# An antibody against the helix and strand edge of a UPF0102 protein

An exposed strand edge offers hydrogen bonds to any backbone that can lie beside it, while a helix presents mostly side chains. The site considered here, on the bacterial UPF0102 protein BGO01_10970, combined both, with a charged turn nearby. An antibody Fv had to match these different surfaces at once. Every structure and binding outcome below came from prediction, with nothing measured.

Target sequence: MSRRPGTDAEDQAARYLTQLGYTLVTRRFKAQKGEIDLVALDGDTLVFVEVKERLTGFSPEEAVGSRKVSRLISASQEYINKMEEYSRAVRFDVIAIDRDGLRHHIGSIEP

Starting Fv: VH: EVQLVESGGGLVQPGGSLRLSCAASGFTISNYFIHWVRQAPGKGLEWVASIYPKKGVASYADSVKGRFTISADTSKNTAYLQMNSLRAEDTAVYYCARDGTYKGGEYYFNGGLGYWGQGTLVTVSS VL: DIQMTQSPSSLSASVGDRVTITCRASQSSFQYYAWYQQKPGKAPKLLIYSASKLASGVPSRFSGSRSGTDFTLTISSLQPEDFATYYCQQSLLPASFTFGQGTKVEIK

The two are predicted to dock like this:
Amino acid sequence: MSRRPGTDAEDQAARYLTQLGYTLVTRRFKAQKGEIDLVALDGDTLVFVEVKERLTGFSPEEAVGSRKVSRLISASQEYINKMEEYSRAVRFDVIAIDRDGLRHHIGSIEP
Amino acid sequence: EVQLVESGGGLVQPGGSLRLSCAASGFTISNYFIHWVRQAPGKGLEWVASIYPKKGVASYADSVKGRFTISADTSKNTAYLQMNSLRAEDTAVYYCARDGTYKGGEYYFNGGLGYWGQGTLVTVSS
Amino acid sequence: DIQMTQSPSSLSASVGDRVTITCRASQSSFQYYAWYQQKPGKAPKLLIYSASKLASGVPSRFSGSRSGTDFTLTISSLQPEDFATYYCQQSLLPASFTFGQGTKVEIK
Repeated sequence: MSRRPGTDAEDQAARYLTQLGYTLVTRRFKAQKGEIDLVALDGDTLVFVEVKERLTGFSPEEAVGSRKVSRLISASQEYINKMEEYSRAVRFDVIAIDRDGLRHHIGSIEP
Repeated sequence: EVQLVESGGGLVQPGGSLRLSCAASGFTISNYFIHWVRQAPGKGLEWVASIYPKKGVASYADSVKGRFTISADTSKNTAYLQMNSLRAEDTAVYYCARDGTYKGGEYYFNGGLGYWGQGTLVTVSS
Repeated sequence: DIQMTQSPSSLSASVGDRVTITCRASQSSFQYYAWYQQKPGKAPKLLIYSASKLASGVPSRFSGSRSGTDFTLTISSLQPEDFATYYCQQSLLPASFTFGQGTKVEIK
């Protein structure tokens, strides 16, 4: 229980994605209407990752709401425009972390 | 049923090489991390190497970096450990193990190695 | 690197005894913890994962707990088949594991 929420979970998720062979591109991208926790490449696919953490016995997935999803999608569009990433396939993943483990939901958010 | 079967162990001289195999059945290795864990006679367990076969991404313990190479052939559902420049301290039973659960586009890691092979003995001796 | 110190290194106990094995991590960082049983000539068998959850098929006399950096495996009533060596293990990521040195449990 000595974990600092948010920062440590994002570090864990980033290191996990590296072990899977993803390339970490950007962390904590701030947009006008939202923030993206991690931006990564899975081969040629641009992956926007939401990291959810719950250390108290609740499932982290229960905290993902429709407004959060809309803000993530909006932030991803700002990222694509700013970085001129128009030619890549795009995917949205959730990484949920709690005291019981790490779950990676690949492509779990539809634009 | 999930099974892991190691093979390729034997007696080898210091400086020699061996290639271990870990044949998997009951699951597709490309969806999981596959690990090698070794145990010297009368000693404890030591993590050696891991691979994510889908991308071929490998990680190694410091004690084996530069000498061992973990690899996988997903078409044969088999992982390998190429061991070069072997030393007496590499003498051990080598186990293949699997972590996690993969289902429906979700990977779940809980820190436990739930599936193990029966091991293959490597003896490095003059 | 996080190190695991397991104690005792060995113990002797009678059938029916309560047995406690402790593992201490060198740092108070967030990790996932597991316990394994290993009998001579056999592969390790997962007993406990996520510090306190029983693996499938493991008898309820086995339990795990955590207090800070101390992780405990308890056998509430030792049985003859529990003669074995027990290992703790921690990890945060799939490709990074640290094992304790082991505790040999001998039944009188």

Residues are numbered sequentially along each chain, without an antibody numbering scheme. In the starting model, heavy CDR-H3 ran along the target strand, forming backbone hydrogen bonds to L102, H104 and I106. Heavy CDR-H1, heavy CDR-H2 and light CDR-L3 met the target helix spanning Q12 to L20, while light CDR-L1 and CDR-L2 faced the turn around target D100.

## The helix end and the turn

The first design combined heavy Y52E with light F30N and Y32V, and predicted affinity fell sharply. Heavy Y52 had rested against target L20, and light F30 against target R3 and R99. Light Y32 had lain along the turn, hydrogen bonding to target Q12 and the backbone of D98 and G101. The variant could not be placed reliably on the target. Losing broad aromatic surfaces was a plausible cause, though no single edit could be blamed.

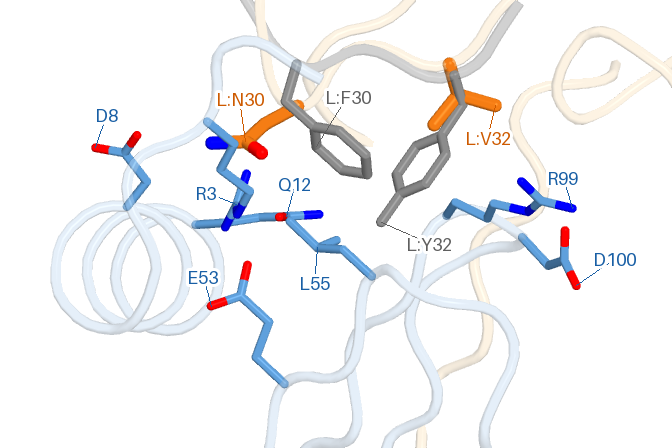
Light F30N and Y32V overlaid on the earlier pose near target R3, Q12, R99 and D100, with old side chains gray, new ones orange and target residues blue. These views use one predicted model apiece and draw its polar contacts as dashes; the description keeps to bonds found in a majority of the models.

Heavy N110T, made alone in CDR-H3, also brought a steep fall in predicted affinity. The asparagine had only grazed target D100 and G101, yet threonine left no dependable model of the complex. Such slight contact did not explain the loss; asparagine may have supported the loop's shape.

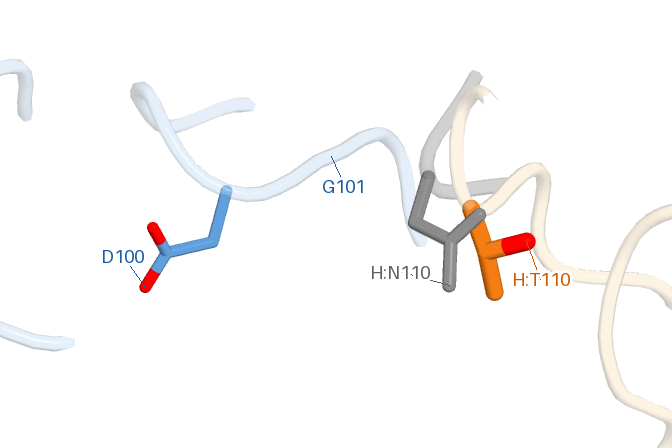
Heavy N110T overlaid on the earlier pose beside target D100 and G101.

With heavy V57Y, heavy N110G and light S50D together, predicted affinity fell far below the start, and the binding geometry became uncertain. Heavy V57 had touched target Q19, and light S50 had hydrogen bonded to the backbone of target D100. An aspartate there could have repelled D100, but the bulkier tyrosine and the loss of heavy N110 were also suspects.

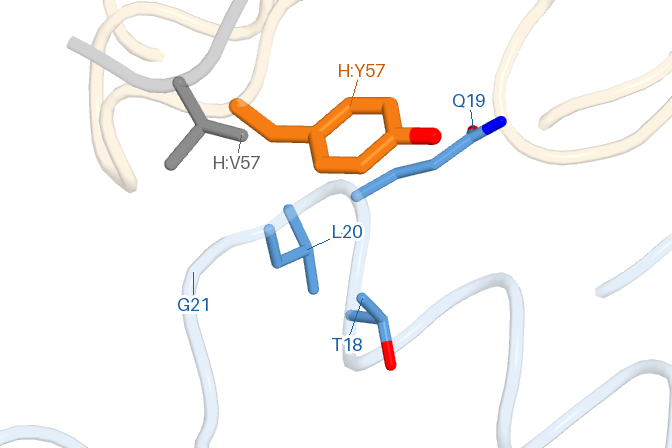
Heavy V57Y overlaid on the earlier pose near target T18, Q19, L20 and G21.

The next design carried heavy V57Q with light K53Y and P94S. Predicted affinity again dropped heavily, and no trustworthy pose emerged. Tyrosine could not reproduce the salt bridge from light K53 to target D100, and serine lacked the rigid ring that light P94 had set against target Y16. These effects could not be separated from the change beside target Q19.

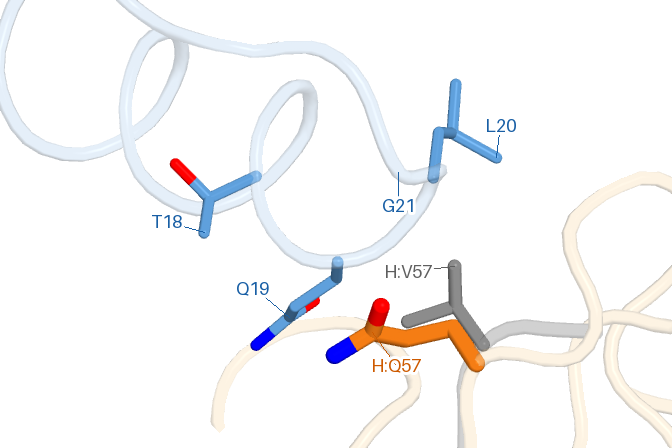
Heavy V57Q near target T18, Q19, L20 and G21.

A large fall in predicted affinity followed heavy Y52W with light Y32N and L93Y. Light L93 had nestled among target R15, Y16 and Q19, and heavy Y52 against target L20. Larger rings might have crowded the helix, while asparagine probably lacked the reach of light Y32. Without a reliable pose, these remained conjectures.

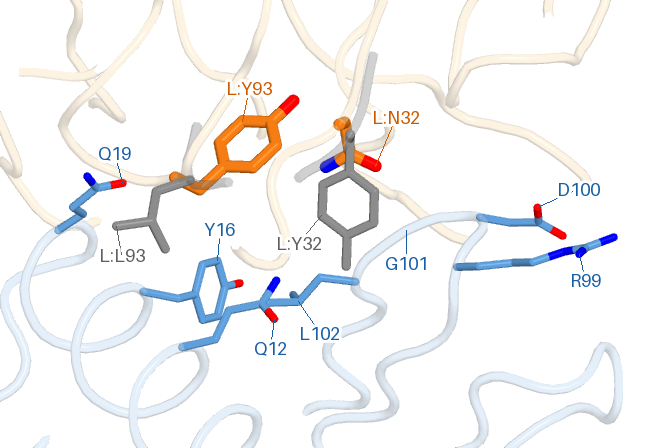
Light Y32N and L93Y overlaid on the earlier pose near target Q12, Y16, Q19 and R99 to L102.

Heavy V57L was then tried alone, and predicted affinity fell steeply. Leucine added just one carbon to the side chain beside target Q19, yet no convincing complex was modelled. Every replacement tried here was larger than valine and lacked its branch next to the backbone, suggesting a shape requirement, although only leucine was tested in isolation. The starting Fv remained the best design so far.

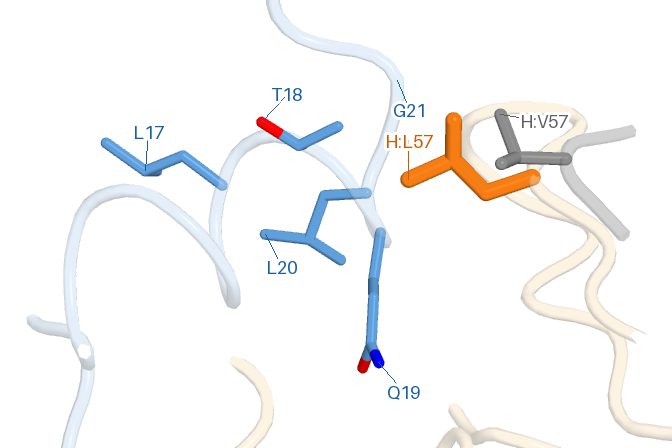
Heavy V57L overlaid on the earlier pose near target L17 to G21.

## The strand edge and neighbouring helix

Heavy E106T raised predicted affinity. Like the glutamate, threonine lay against target H105 and hydrogen bonded to it. Nearby, heavy Y108 lost its contact with target G101 and its hydrogen bond to the D100 backbone. The contacts therefore did not explain the gain, but threonine favors extended backbones and may have suited the strand pairing. This became the best design so far.

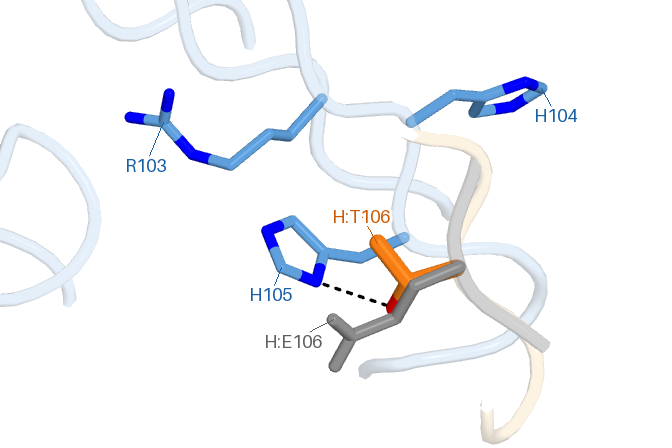
Heavy E106T beside target R103, H104 and H105.

Adding heavy G105N, heavy Y107I and light S29I made predicted affinity fall. Both heavy positions kept their backbone hydrogen bonds, while the side chain at 107 exchanged target Y16 for I106. Light I29 reached target D8, light F30 traded target R99 for D8 and A9, and heavy F109 met target Y16. Light Y32 and L92 lost their hydrogen bonds to target Q12. That light chain rearrangement may have cost more than the new contacts returned, and the edits were dropped.

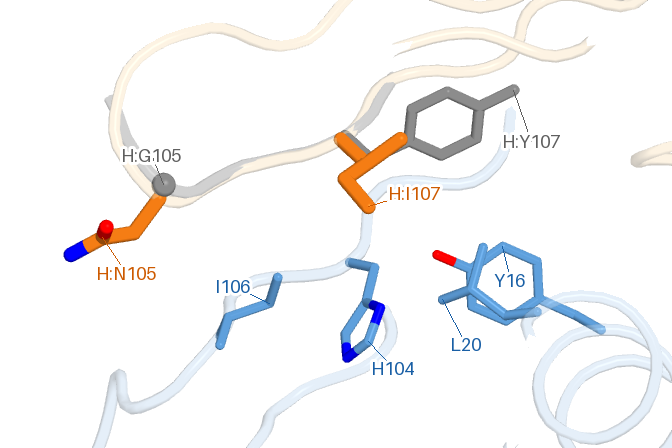
Heavy Y107I and G105N near target Y16, L20, H104 and I106.

Predicted affinity rose with heavy Y108E. The tyrosine had leaned on target R103; glutamate kept that contact and added a salt bridge. Pairing a carboxylate with an exposed arginine was a reasonable explanation in this setting. The edit joined heavy E106T in the best design so far.

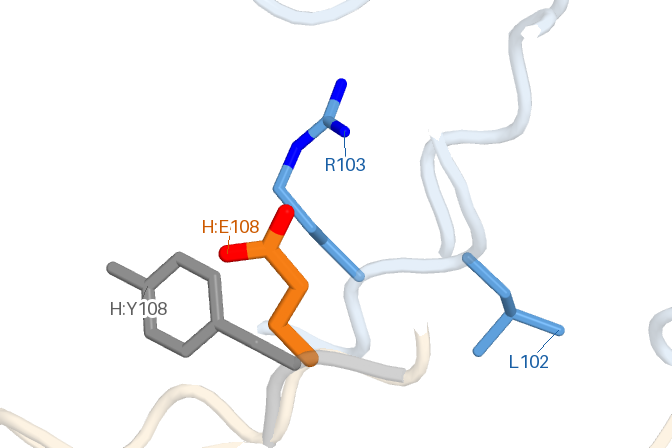
Heavy Y108E beside target L102 and R103.

Light P94L, in CDR-L3, produced a large fall in predicted affinity. Proline had sat against target Y16, whereas the leucine variant found no well-defined position on the target. Since leucine is also nonpolar, proline's compact shape or its restraint on the backbone probably mattered, which would fit the earlier serine design too.

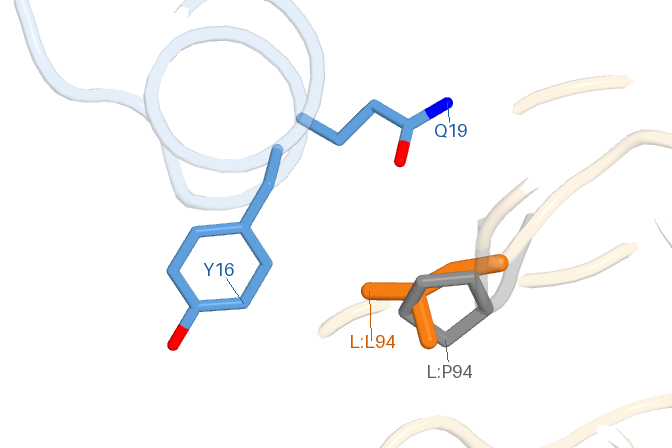
Light P94L near target Y16 and Q19.

Heavy K55S, G100T and Y107I came next, and together they raised predicted affinity. Heavy K55 had touched target L20 and formed a salt bridge with target D42; serine instead hydrogen bonded to the L20 backbone. Heavy I107 left target Y16 for L20 and I106 while keeping its backbone bond to H104. Heavy V57 gained contact with target G21, and position 100 still made no lasting contact.

Isoleucine between aliphatic side chains was chemically sensible, but Y107I had also appeared in a design predicted to bind less well, so the credit belonged to the combination. All three edits were carried into the best design so far.

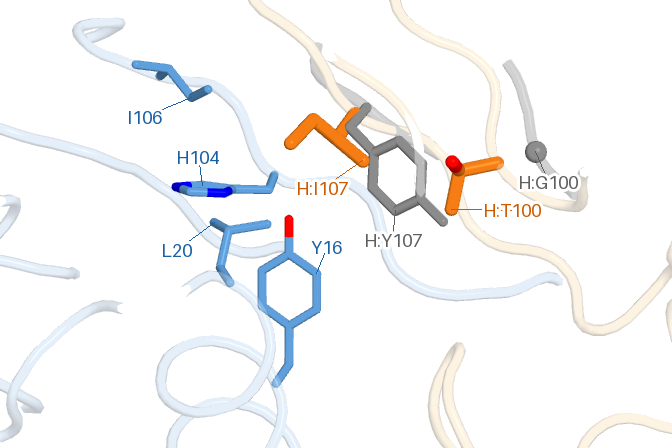
Heavy Y107I and G100T near target Y16, L20, H104 and I106.

Reversing an earlier change with heavy E108Y left predicted affinity about the same. Both side chains lay against target R103, and the glutamate's salt bridge was already absent from the best design so far. Its advantage apparently depended on the surrounding sequence. Glutamate was retained.

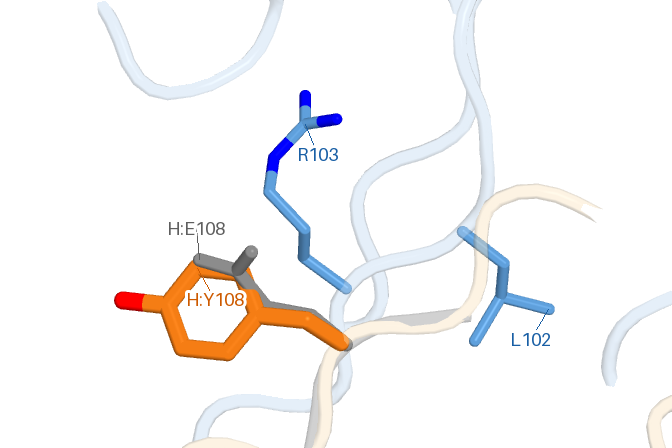
Heavy E108Y beside target L102 and R103.

## Around target D100, R103 and L20

Predicted affinity held roughly steady with light S50V. Valine still touched target D100 but could not make serine's hydrogen bond to its backbone, and light Y32 and K53 stopped resting against D100. These interactions seemed dispensable with valine present. Serine stayed in place.

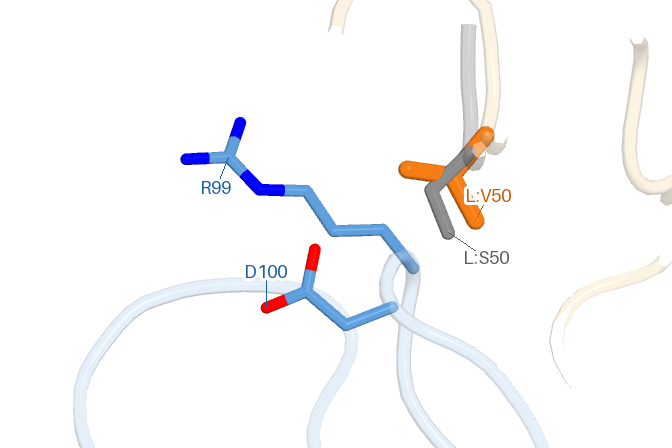
Light S50V beside target R99 and D100.

The combination of heavy Y102E, heavy E108I and light A95L lowered predicted affinity. Heavy 102 lost its faint contact with target I106, heavy I108 still met target R103, and light L95 added a backbone hydrogen bond to target Q19. However, heavy F33 lost target Q19, heavy V57 lost G21 and heavy I107 lost L20. The larger leucine may have displaced its neighbours, though it was not tested alone. None of these edits was kept.

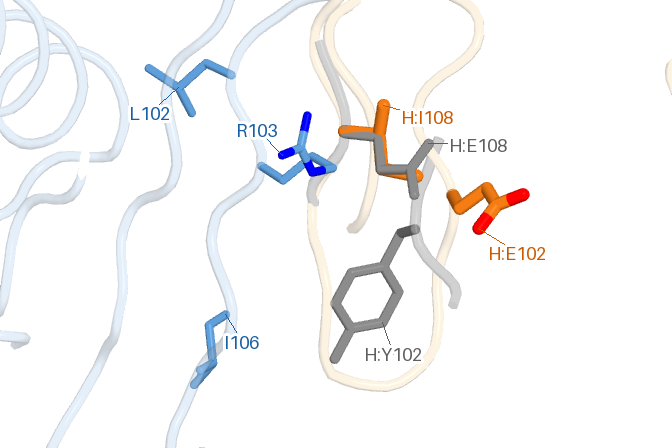
Heavy E108I and Y102E near target L102, R103 and I106.

For heavy F33L in CDR-H1, the fall in predicted affinity was large. Phenylalanine had spanned target Q19 and L20, but leucine reached only Q19. Heavy I107 also lost target L20, heavy V57 lost G21 and light F30 lost R99. New contacts with target R15, Y16 and the Q19 backbone evidently did not compensate. The ring probably helped organize the nonpolar cluster around L20.

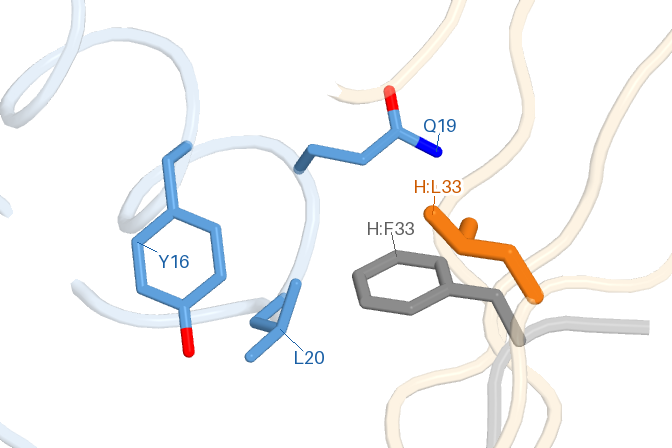
Heavy F33L near target Y16, Q19 and L20.

Light S50N made predicted affinity fall sharply. Asparagine touched target D100 without serine's hydrogen bond, and light Y32 and K53 no longer rested against that residue. Valine had caused the same contact changes at little cost, so they could not explain the difference. The longer, polar amide may simply have fitted poorly.

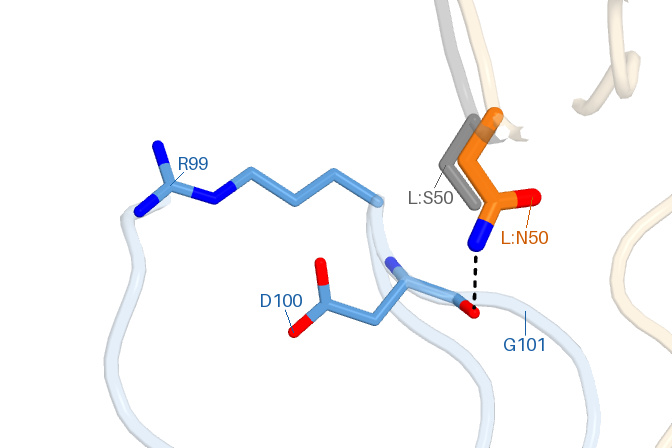
Light S50N beside target R99, D100 and G101.

## The assembled interface

The best design overall carried heavy K55S, G100T, E106T, Y107I and Y108E, with the light chain unchanged. Its predicted affinity was far above the start, and its interface was modelled with confidence.

Final Fv: VH: EVQLVESGGGLVQPGGSLRLSCAASGFTISNYFIHWVRQAPGKGLEWVASIYPKSGVASYADSVKGRFTISADTSKNTAYLQMNSLRAEDTAVYYCARDTTYKGGTIEFNGGLGYWGQGTLVTVSS VL: DIQMTQSPSSLSASVGDRVTITCRASQSSFQYYAWYQQKPGKAPKLLIYSASKLASGVPSRFSGSRSGTDFTLTISSLQPEDFATYYCQQSLLPASFTFGQGTKVEIK

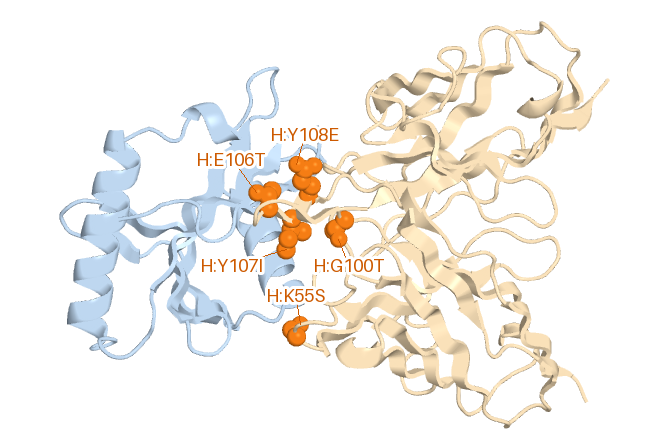
The whole final complex, with the target pale blue, the binder pale orange and side chains differing from the start as orange spheres.

## What the site asks of a binder

Along the target strand, the predictions favored backbone pairing through heavy G105, I107 and F109, with threonine at heavy 106 beside target H105. Glutamate or tyrosine at heavy 108 served equally against target R103 in the final setting.

At the helix, they favored enclosing target L20, with an aromatic ring at heavy 33, compact valine at heavy 57 and proline at light 94 against target Y16. Heavy S55 and I107 suited this region as part of a combination that included T100.

At the turn, small serine or valine at light 50 was preferred to asparagine. The case for keeping light F30, Y32, K53 and L93 and heavy Y52 was weaker, because they were changed only in groups. The predictions argued against enlarging heavy V57, shrinking heavy F33, or replacing light P94 or heavy N110, even though that asparagine hardly met the target.